User: The target is an ArsR family DNA-binding transcriptional regulator from Actinomycetes.

Target sequence: MHAHDNTPGRPPEGSDEQYGAAAEVLGLLADPTRLHLLRLLTTEQDVSTLTAQVEASRSSVSQHLGRLRLAGLVTSRREGRRMLYRITSDHLAALVEEALGYAYHAVHDIPHHRAAAPAPRRNGAERRGQPAPPTGGDAAARGGPTTGGTLAP

Starting binder: DYIDYAIFKYYDLSRRAMSDAESPDEFLARQHEIPDLAIARARAEEQAEEDEEDEEDEEDDEEDDEELYEFFRSEASFLLERWRELQRRRAA

Structure prediction before any mutation:
């Protein structure tokens, strides 16, 4: 097969396998408690500490952690009697933050993309037509106007 | 603690079963054994850590076991469906 799968700088055109894997990850993120846990797990923590920070029972937290570990989204290690968990990937952490950022805008009715301000002023350099800077009228600047005026007597 | 260990072992063993099983019947057969194995391993870990304590203080473990079996029973359908999803992706 000679397909060009490797477009530089971005994943190749998606395959069914890639869409399926992405959907599986997103399905695991589709739970408020699991999203919260993943965000907390950018710092390694045990079940008791996580349970104190989320609105879920201890066994529910353990279930969520088990499902996340099963899918490879968190890792764990034993330290004495405690199981410590941590997110496995900076990409996953970034994905969680993007989801929460999107939701923040939706919950607060904020536009998701602020259109880049048009660059309205290309009128020459900078702003030659700039709204009047403080005129010297205010206190003449003294010190205010740019550069000029520094001459030793 | 004991419940955390048991649930951890349950998912660890289930992950291995998902990797090994090649048919629904094989997966279900392995999944059927996993609750007992997870609990036995969690009890062994707890007892190794509590040799310095009175074992009679472990009466709560039997109530925890009943709760764990209920949890594992309710989780079984999730694990079967996840195994089916993995098989569909491998067949595609």
């Amino acid at each position: 097969m000679h397909a060009h799968d490797n477009t530089p700088g971005r994943p190749p055109e998606g395959s069914d396998e890639q869409y399926g894997a992405a959907a599986e990850v997103l399905g695991l993120l589709a739970d408020p408690t699991r999203l919260h846990l993943l965000r907390l797990l950018t710092t390694e923590q045990d079940v008791s500490t996580l349970t104190a920070q989320v609105e879920a029972s201890r066994s529910s937290v353990s279930q969520h952690l088990g499902r996340l570990r099963l899918a490879g989204l968190v890792t764990s290690r034993r330290e004495g009697r405690r199981m410590l968990y941590r997110i496995t990937s900076d990409h996953l952490a970034a994905l969680v933050e993007e989801a929460l950022g999107y939701a923040y805008h939706a919950v607060h009715d904020i536009p998701h993309h602020r259109a880049a301000a048009p660059a309205p002023r290309r009128n020459g350099a900078e702003r030659r037509g700039q709204p009047a800077p403080p005129t010297g009228g205010d206190a003449a600047a003294r010190g205010g106007p740019t550069t000029g005026g520094t001459l030793a007597p | 603690d004991y419940i955390d260990y048991a649930i951890f072992k349950y998912y660890d063993l289930s992950r291995r079963a998902m990797s090994d099983a090649e048919s629904p019947d094989e997966f279900l057969a392995r999944q059927h054994e996993i609750p007992d194995l997870a609990i036995a391993r969690a009890r062994a870990e707890e007892q190794a850590e509590e040799d310095e304590e009175d074992e009679e203080d472990e009466e709560d473990d039997e109530e925890d076991d009943e709760e764990l079996y209920e949890f594992f029973r309710s989780e079984a359908s999730f694990l079967l469906e996840r195994w089916r999803e993995l098989q569909r992706r491998r067949a595609a």

Advisor: Every structure and outcome here is a computed prediction, with no laboratory measurement behind it.

User: With the starting binder as the reference, the first step is I7L+F8M. What happens?

Advisor: The pair is expected to reduce affinity. On binder helix 1, I7 rests against the target's S62, and F8 against its R69 and M83. Both replacements stay hydrophobic, so shape may matter, but the variant cannot be placed reliably enough to tell.

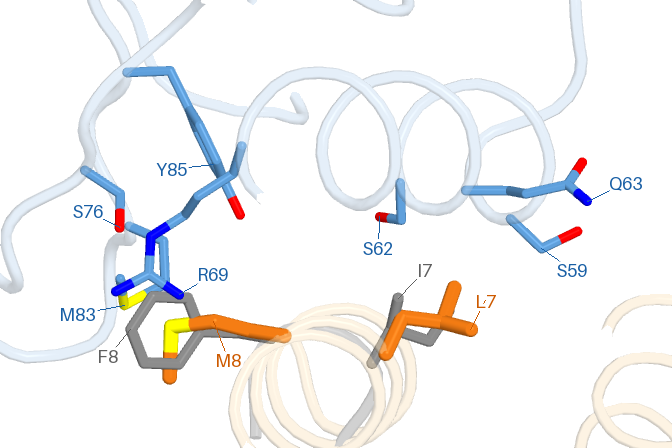
I7L+F8M near target S62, R69 and M83, with old side chains gray, new ones orange and target residues blue. Here and below, any dashes link polar atoms that lie close in one sampled model; the discussion ignores those that don't recur across predictions.

User: What about D12A+E75M?

Advisor: This variant is predicted to bind far worse. The binder's D12 forms a salt bridge with target R69, while its E75 pairs with target R67 and hydrogen-bonds to Q63. The new pose is uncertain, but removing two acids opposite arginines plausibly costs attraction.

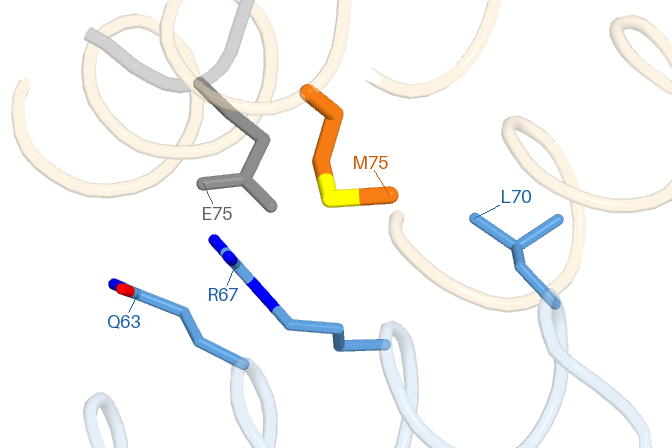
E75M beside target Q63, R67 and L70.

User: And F78Q+R82S, on helix 3?

Advisor: These mutations are expected to reduce affinity. Binder F78 lies against target R67, which glutamine only grazes. Binder R82 pairs with target E24 and touches A71, whereas the short serine holds neither. The binder's E75 also loses its hold on target Q63, so the cost may be spread out.

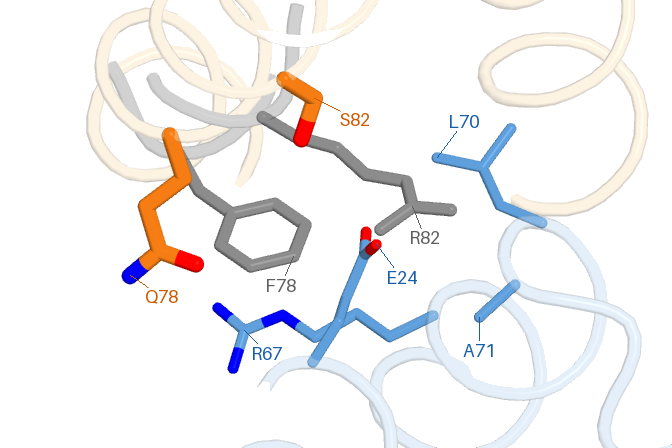
F78Q+R82S with target E24, R67 and A71.

User: How does Y11Q+E49R fare?

Advisor: It is predicted to bind much worse. Binder Y11 covers target G66, and binder E49 forms a salt bridge with target R81. No dependable pose emerges, though losing a ring over glycine and setting arginine against arginine could both hurt.

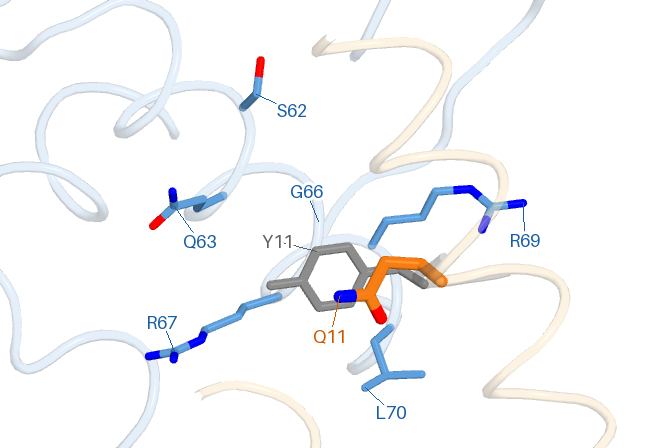
Y11Q near target Q63, G66 and R67.

User: What does Y11M+R82K do?

Advisor: It is expected to reduce affinity sharply. The mutations replace the binder's ring over target G66 and its arginine at target E24 and A71. Methionine remains hydrophobic and lysine positive, and without a trustworthy pose the contacts cannot explain the loss.

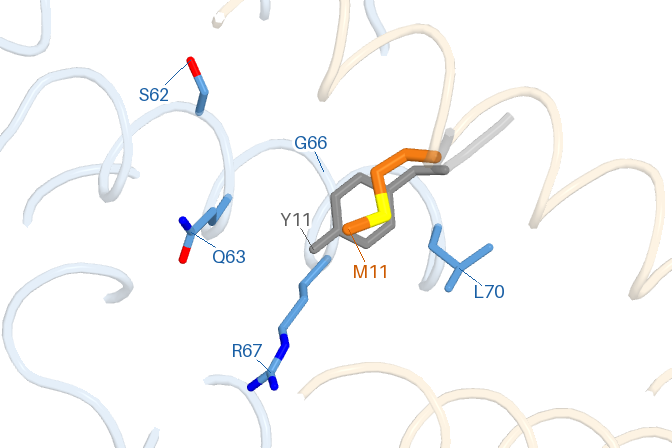
Y11M near target G66, R67 and L70.

User: And Y11K+R89N?

Advisor: Far worse binding is predicted. Lysine puts a positive charge where binder Y11 meets target G66, close to the target's R67 and R69. Asparagine removes the charge that binder R89 offers target E24. Either could be costly, but the new arrangement is unresolved.

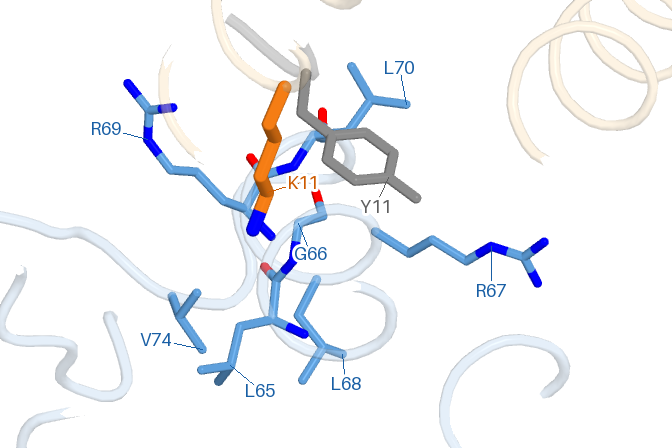
Y11K laid onto the earlier design's pose, near target G66, R67 and R69.

User: What comes of E49L+F71I?

Advisor: This step is expected to enhance affinity. On binder helix 2, leucine gives up the salt bridge to target R81 but still leans against it. On helix 3, isoleucine keeps phenylalanine's contact with target Q63. Binder E46 now pairs with target R81, and binder E67 hydrogen-bonds to target S59, which may explain the gain. Both mutations carry forward into the new reference.

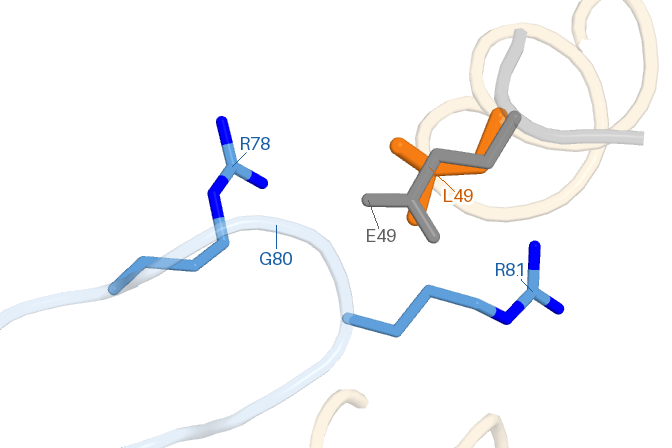
E49L beside target R78, G80 and R81.

User: From there, what about D1E+Y11E?

Advisor: The variant is predicted to bind far worse. In the reference, binder D1 pairs with target R58, and binder Y11 spans target Q63, G66 and R67. The new E1 touches target R81 instead, while E11 keeps only G66 of those three and gains a salt bridge to target R69. That bridge and some new contacts elsewhere apparently cannot repay the losses.

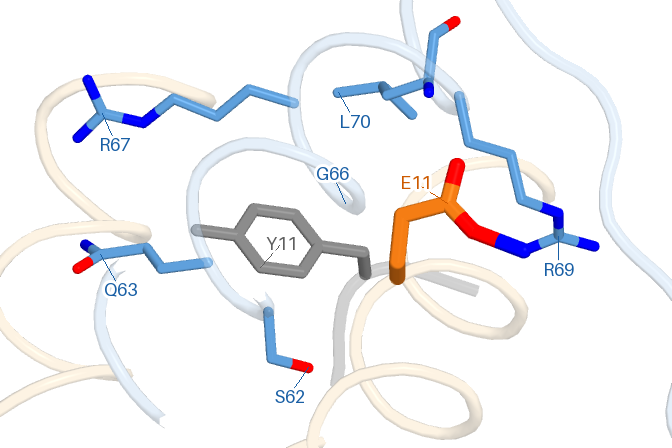
Y11E among target Q63, G66, R67 and R69.

User: What is the effect of E45K+L86F?

Advisor: Predicted affinity is about unchanged, so the reference stays. Binder position 45 trades a salt bridge with target R78 for a like charge nearby, and binder E46 loses its bridge to target R81. Neither pairing seems essential. Binder position 86 makes no lasting contact before or after.

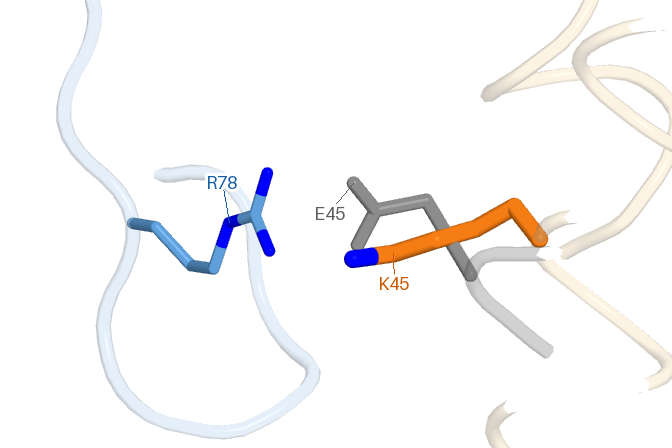
E45K beside target R78.

User: And F8G+E50Y?

Advisor: These are expected to reduce affinity greatly. Binder F8 lies against target R69 and M83, whereas glycine scarcely reaches R69 and may also loosen the helix. In a binder loop, Y50 turns a glancing contact with target R81 into a close, hydrogen-bonded one, but binder E46 loses its bridge there.

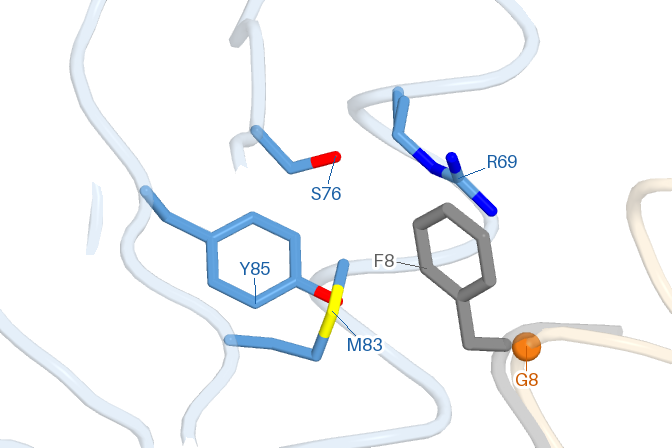
F8G near target R69, S76 and M83.

User: How about E67K+R82K?

Advisor: It is predicted to bind about as well as the reference, which is kept. Binder position 67 loses its hydrogen bond to target S59. Binder K82 retains the salt bridge to target E24 but lets go of L70 and A71. This tolerance suggests that Y11M was the larger problem in Y11M+R82K, although the backgrounds differ.

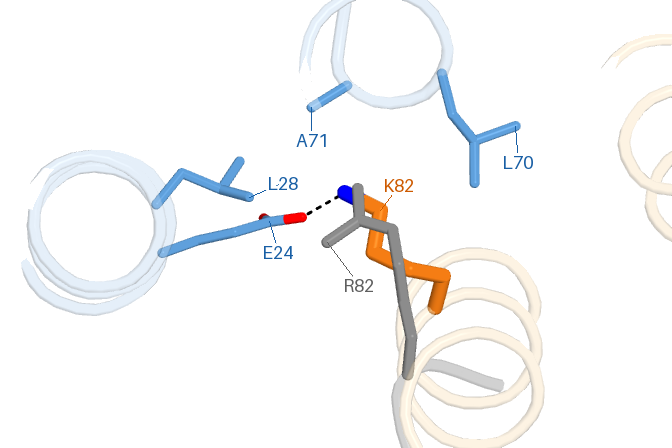
R82K with target E24, L70 and A71.

User: What happens with Y11N+R89K?

Advisor: Affinity is expected to fall steeply, and the complex has no reliable pose. Lysine preserves the charge that binder R89 presents to target E24. Asparagine seems the likelier culprit, being too small to replace tyrosine across target Q63, G66 and R67, but this step does not separate them.

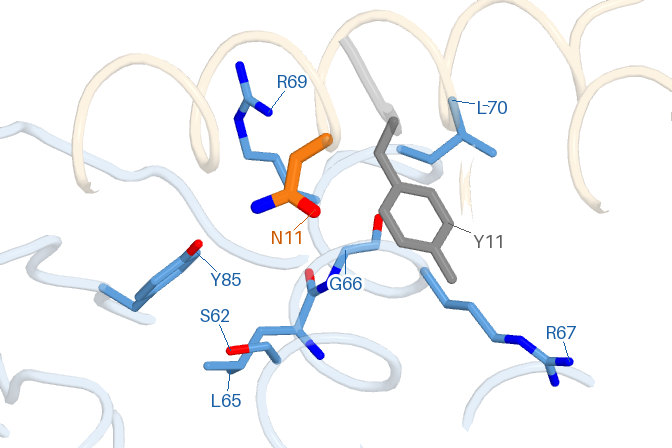
Y11N laid onto the earlier design's pose, near target G66, R67 and R69.

User: And I71Y+L86Q?

Advisor: This pair is predicted to bind worse. Tyrosine still touches target Q63, and binder position 86 still has no steady partner. However, binder I7 and E67 lose their contacts with target S59, and binder E46 its bridge to target R81. The bulkier ring may shift how the helices sit.

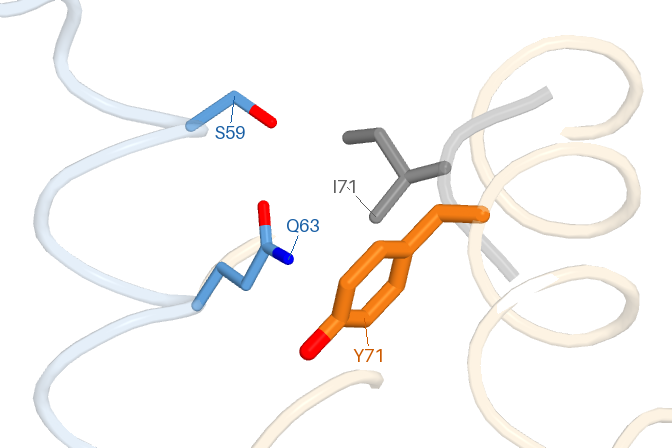
I71Y beside target S59 and Q63.

User: What does D4I+R82E give?

Advisor: A large reduction in affinity is expected. Binder D4 touches target V47, pairs with R58 and hydrogen-bonds to S62. Isoleucine lies against target S62, L65 and Y85 but can make neither polar bond. Reversing the charge at binder position 82 removes its bridge to target E24 and its other contacts. Binder F8 also slips off target M83, and binder M18 off target L70.

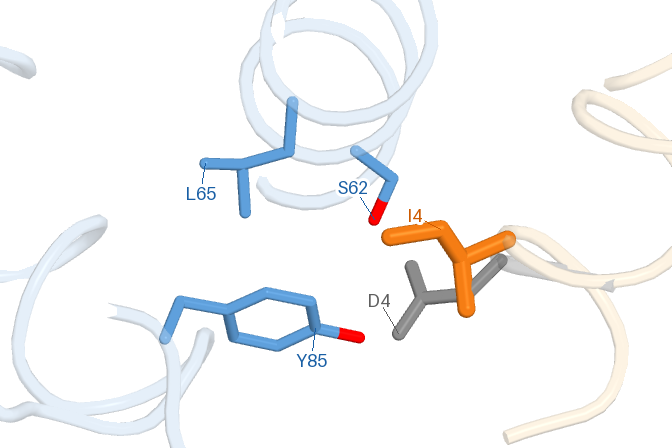
D4I near target S62, L65 and Y85, with the old binder laid onto the new pose.

User: What about Y5D+E75K?

Advisor: The result is predicted to bind much worse. Binder Y5 nestles among target R78, R81 and M83 and hydrogen-bonds to the R81 backbone, while aspartate merely brushes R78. Binder K75 keeps the contacts with target Q63 but loses the salt bridge to R67. Both losses probably contribute.

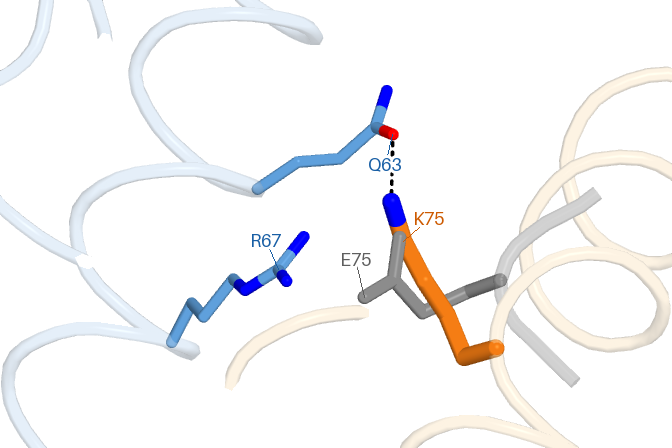
E75K beside target Q63 and R67.

User: And F8Y+D54E?

Advisor: Expected affinity stays about level, and the reference stands. Tyrosine preserves the ring's contacts with target R69 and M83 and adds a hydrogen bond to R69, with no evident net benefit. Binder position 54, in a loop, has no stable target contact with either acid.

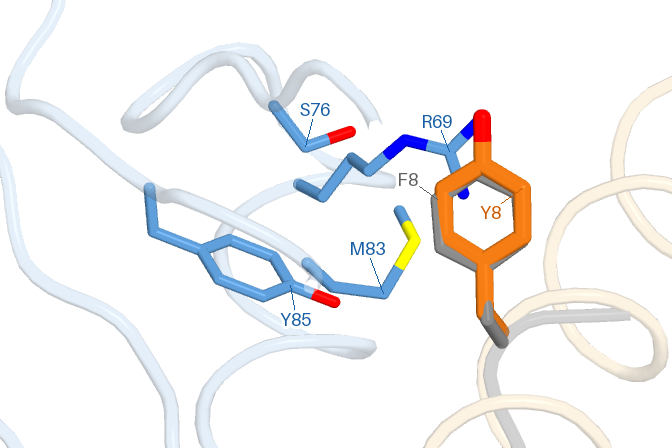
F8Y near target R69, S76 and M83.

User: How does F8H+F78Y compare?

Advisor: It is predicted to bind better and becomes the reference. Histidine still lies against target R69 and M83, and adds hydrogen bonds to R69 and S76. Binder Y78 rests on target R67 as phenylalanine did. The bond to S76, absent with F8Y, is a plausible reason for the gain, but neither mutation is tested alone.

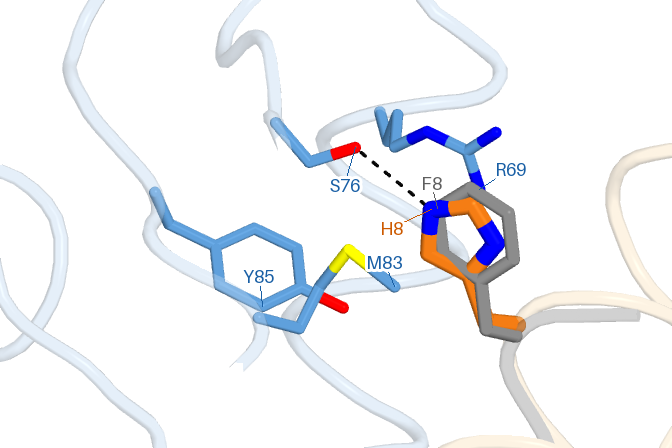
F8H among target R69, S76 and M83.

User: What happens with H8K+E75F?

Advisor: This step is expected to reduce affinity severely. It removes the binder's ring at target R69, S76 and M83, along with its acid at target Q63 and R67. The new contacts cannot be assigned, but lysine may repel R69, and phenylalanine cannot form a salt bridge.

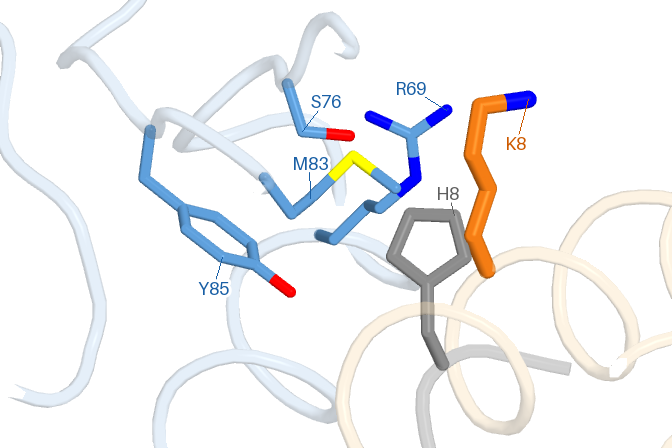
H8K near target R69, S76 and M83.

User: Which design comes out best overall?

Advisor: The one carrying F8H+E49L+F71I+F78Y. It is predicted to bind far better than the starting binder, and its interface is modelled with confidence.

Final binder: DYIDYAIHKYYDLSRRAMSDAESPDEFLARQHEIPDLAIARARAEEQALEDEEDEEDEEDDEEDDEELYEIFRSEASYLLERWRELQRRRAA

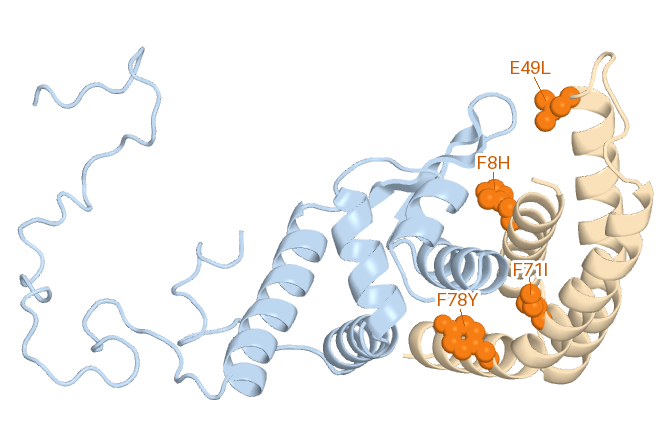
The whole final complex, with the target pale blue, the binder pale orange and the side chains that differ from the start as orange spheres.

User: What does this target want from a binder?

Advisor: The predictions favor rings and well-placed acids against an arginine-rich surface, mostly from binder helices 1 and 3. Because the mutations come in pairs, the preferences at single positions are inferences.

On helix 1, they favor Y5 against target R78, R81 and M83, and Y11 over target G66, where the missing side chain leaves room for a ring. Every variant replacing Y11 is predicted to bind far worse. Binder position 8 suits a ring too, with histidine also reaching target S76. On helix 3, an aromatic residue at 78 suits target R67.

The favored binder acids are D4 at target R58 and S62, D12 at target R69, and E75 at target Q63 and R67. Target E24 calls for positive charge, supplied by binder R89 in the final model. Binder R82 makes no steady contact there, but earlier steps favor keeping it basic. Leucine at binder position 49 and isoleucine at 71 work together, while positions 45, 54 and 67 appear tolerant.

The predictions argue against stripping out the rings at binder positions 5, 8, 11 and 78, removing those central acids, or putting tyrosine at 71. An extra hydrogen bond or salt bridge is no guarantee of better predicted affinity, especially when broad contact with the target is lost along the way.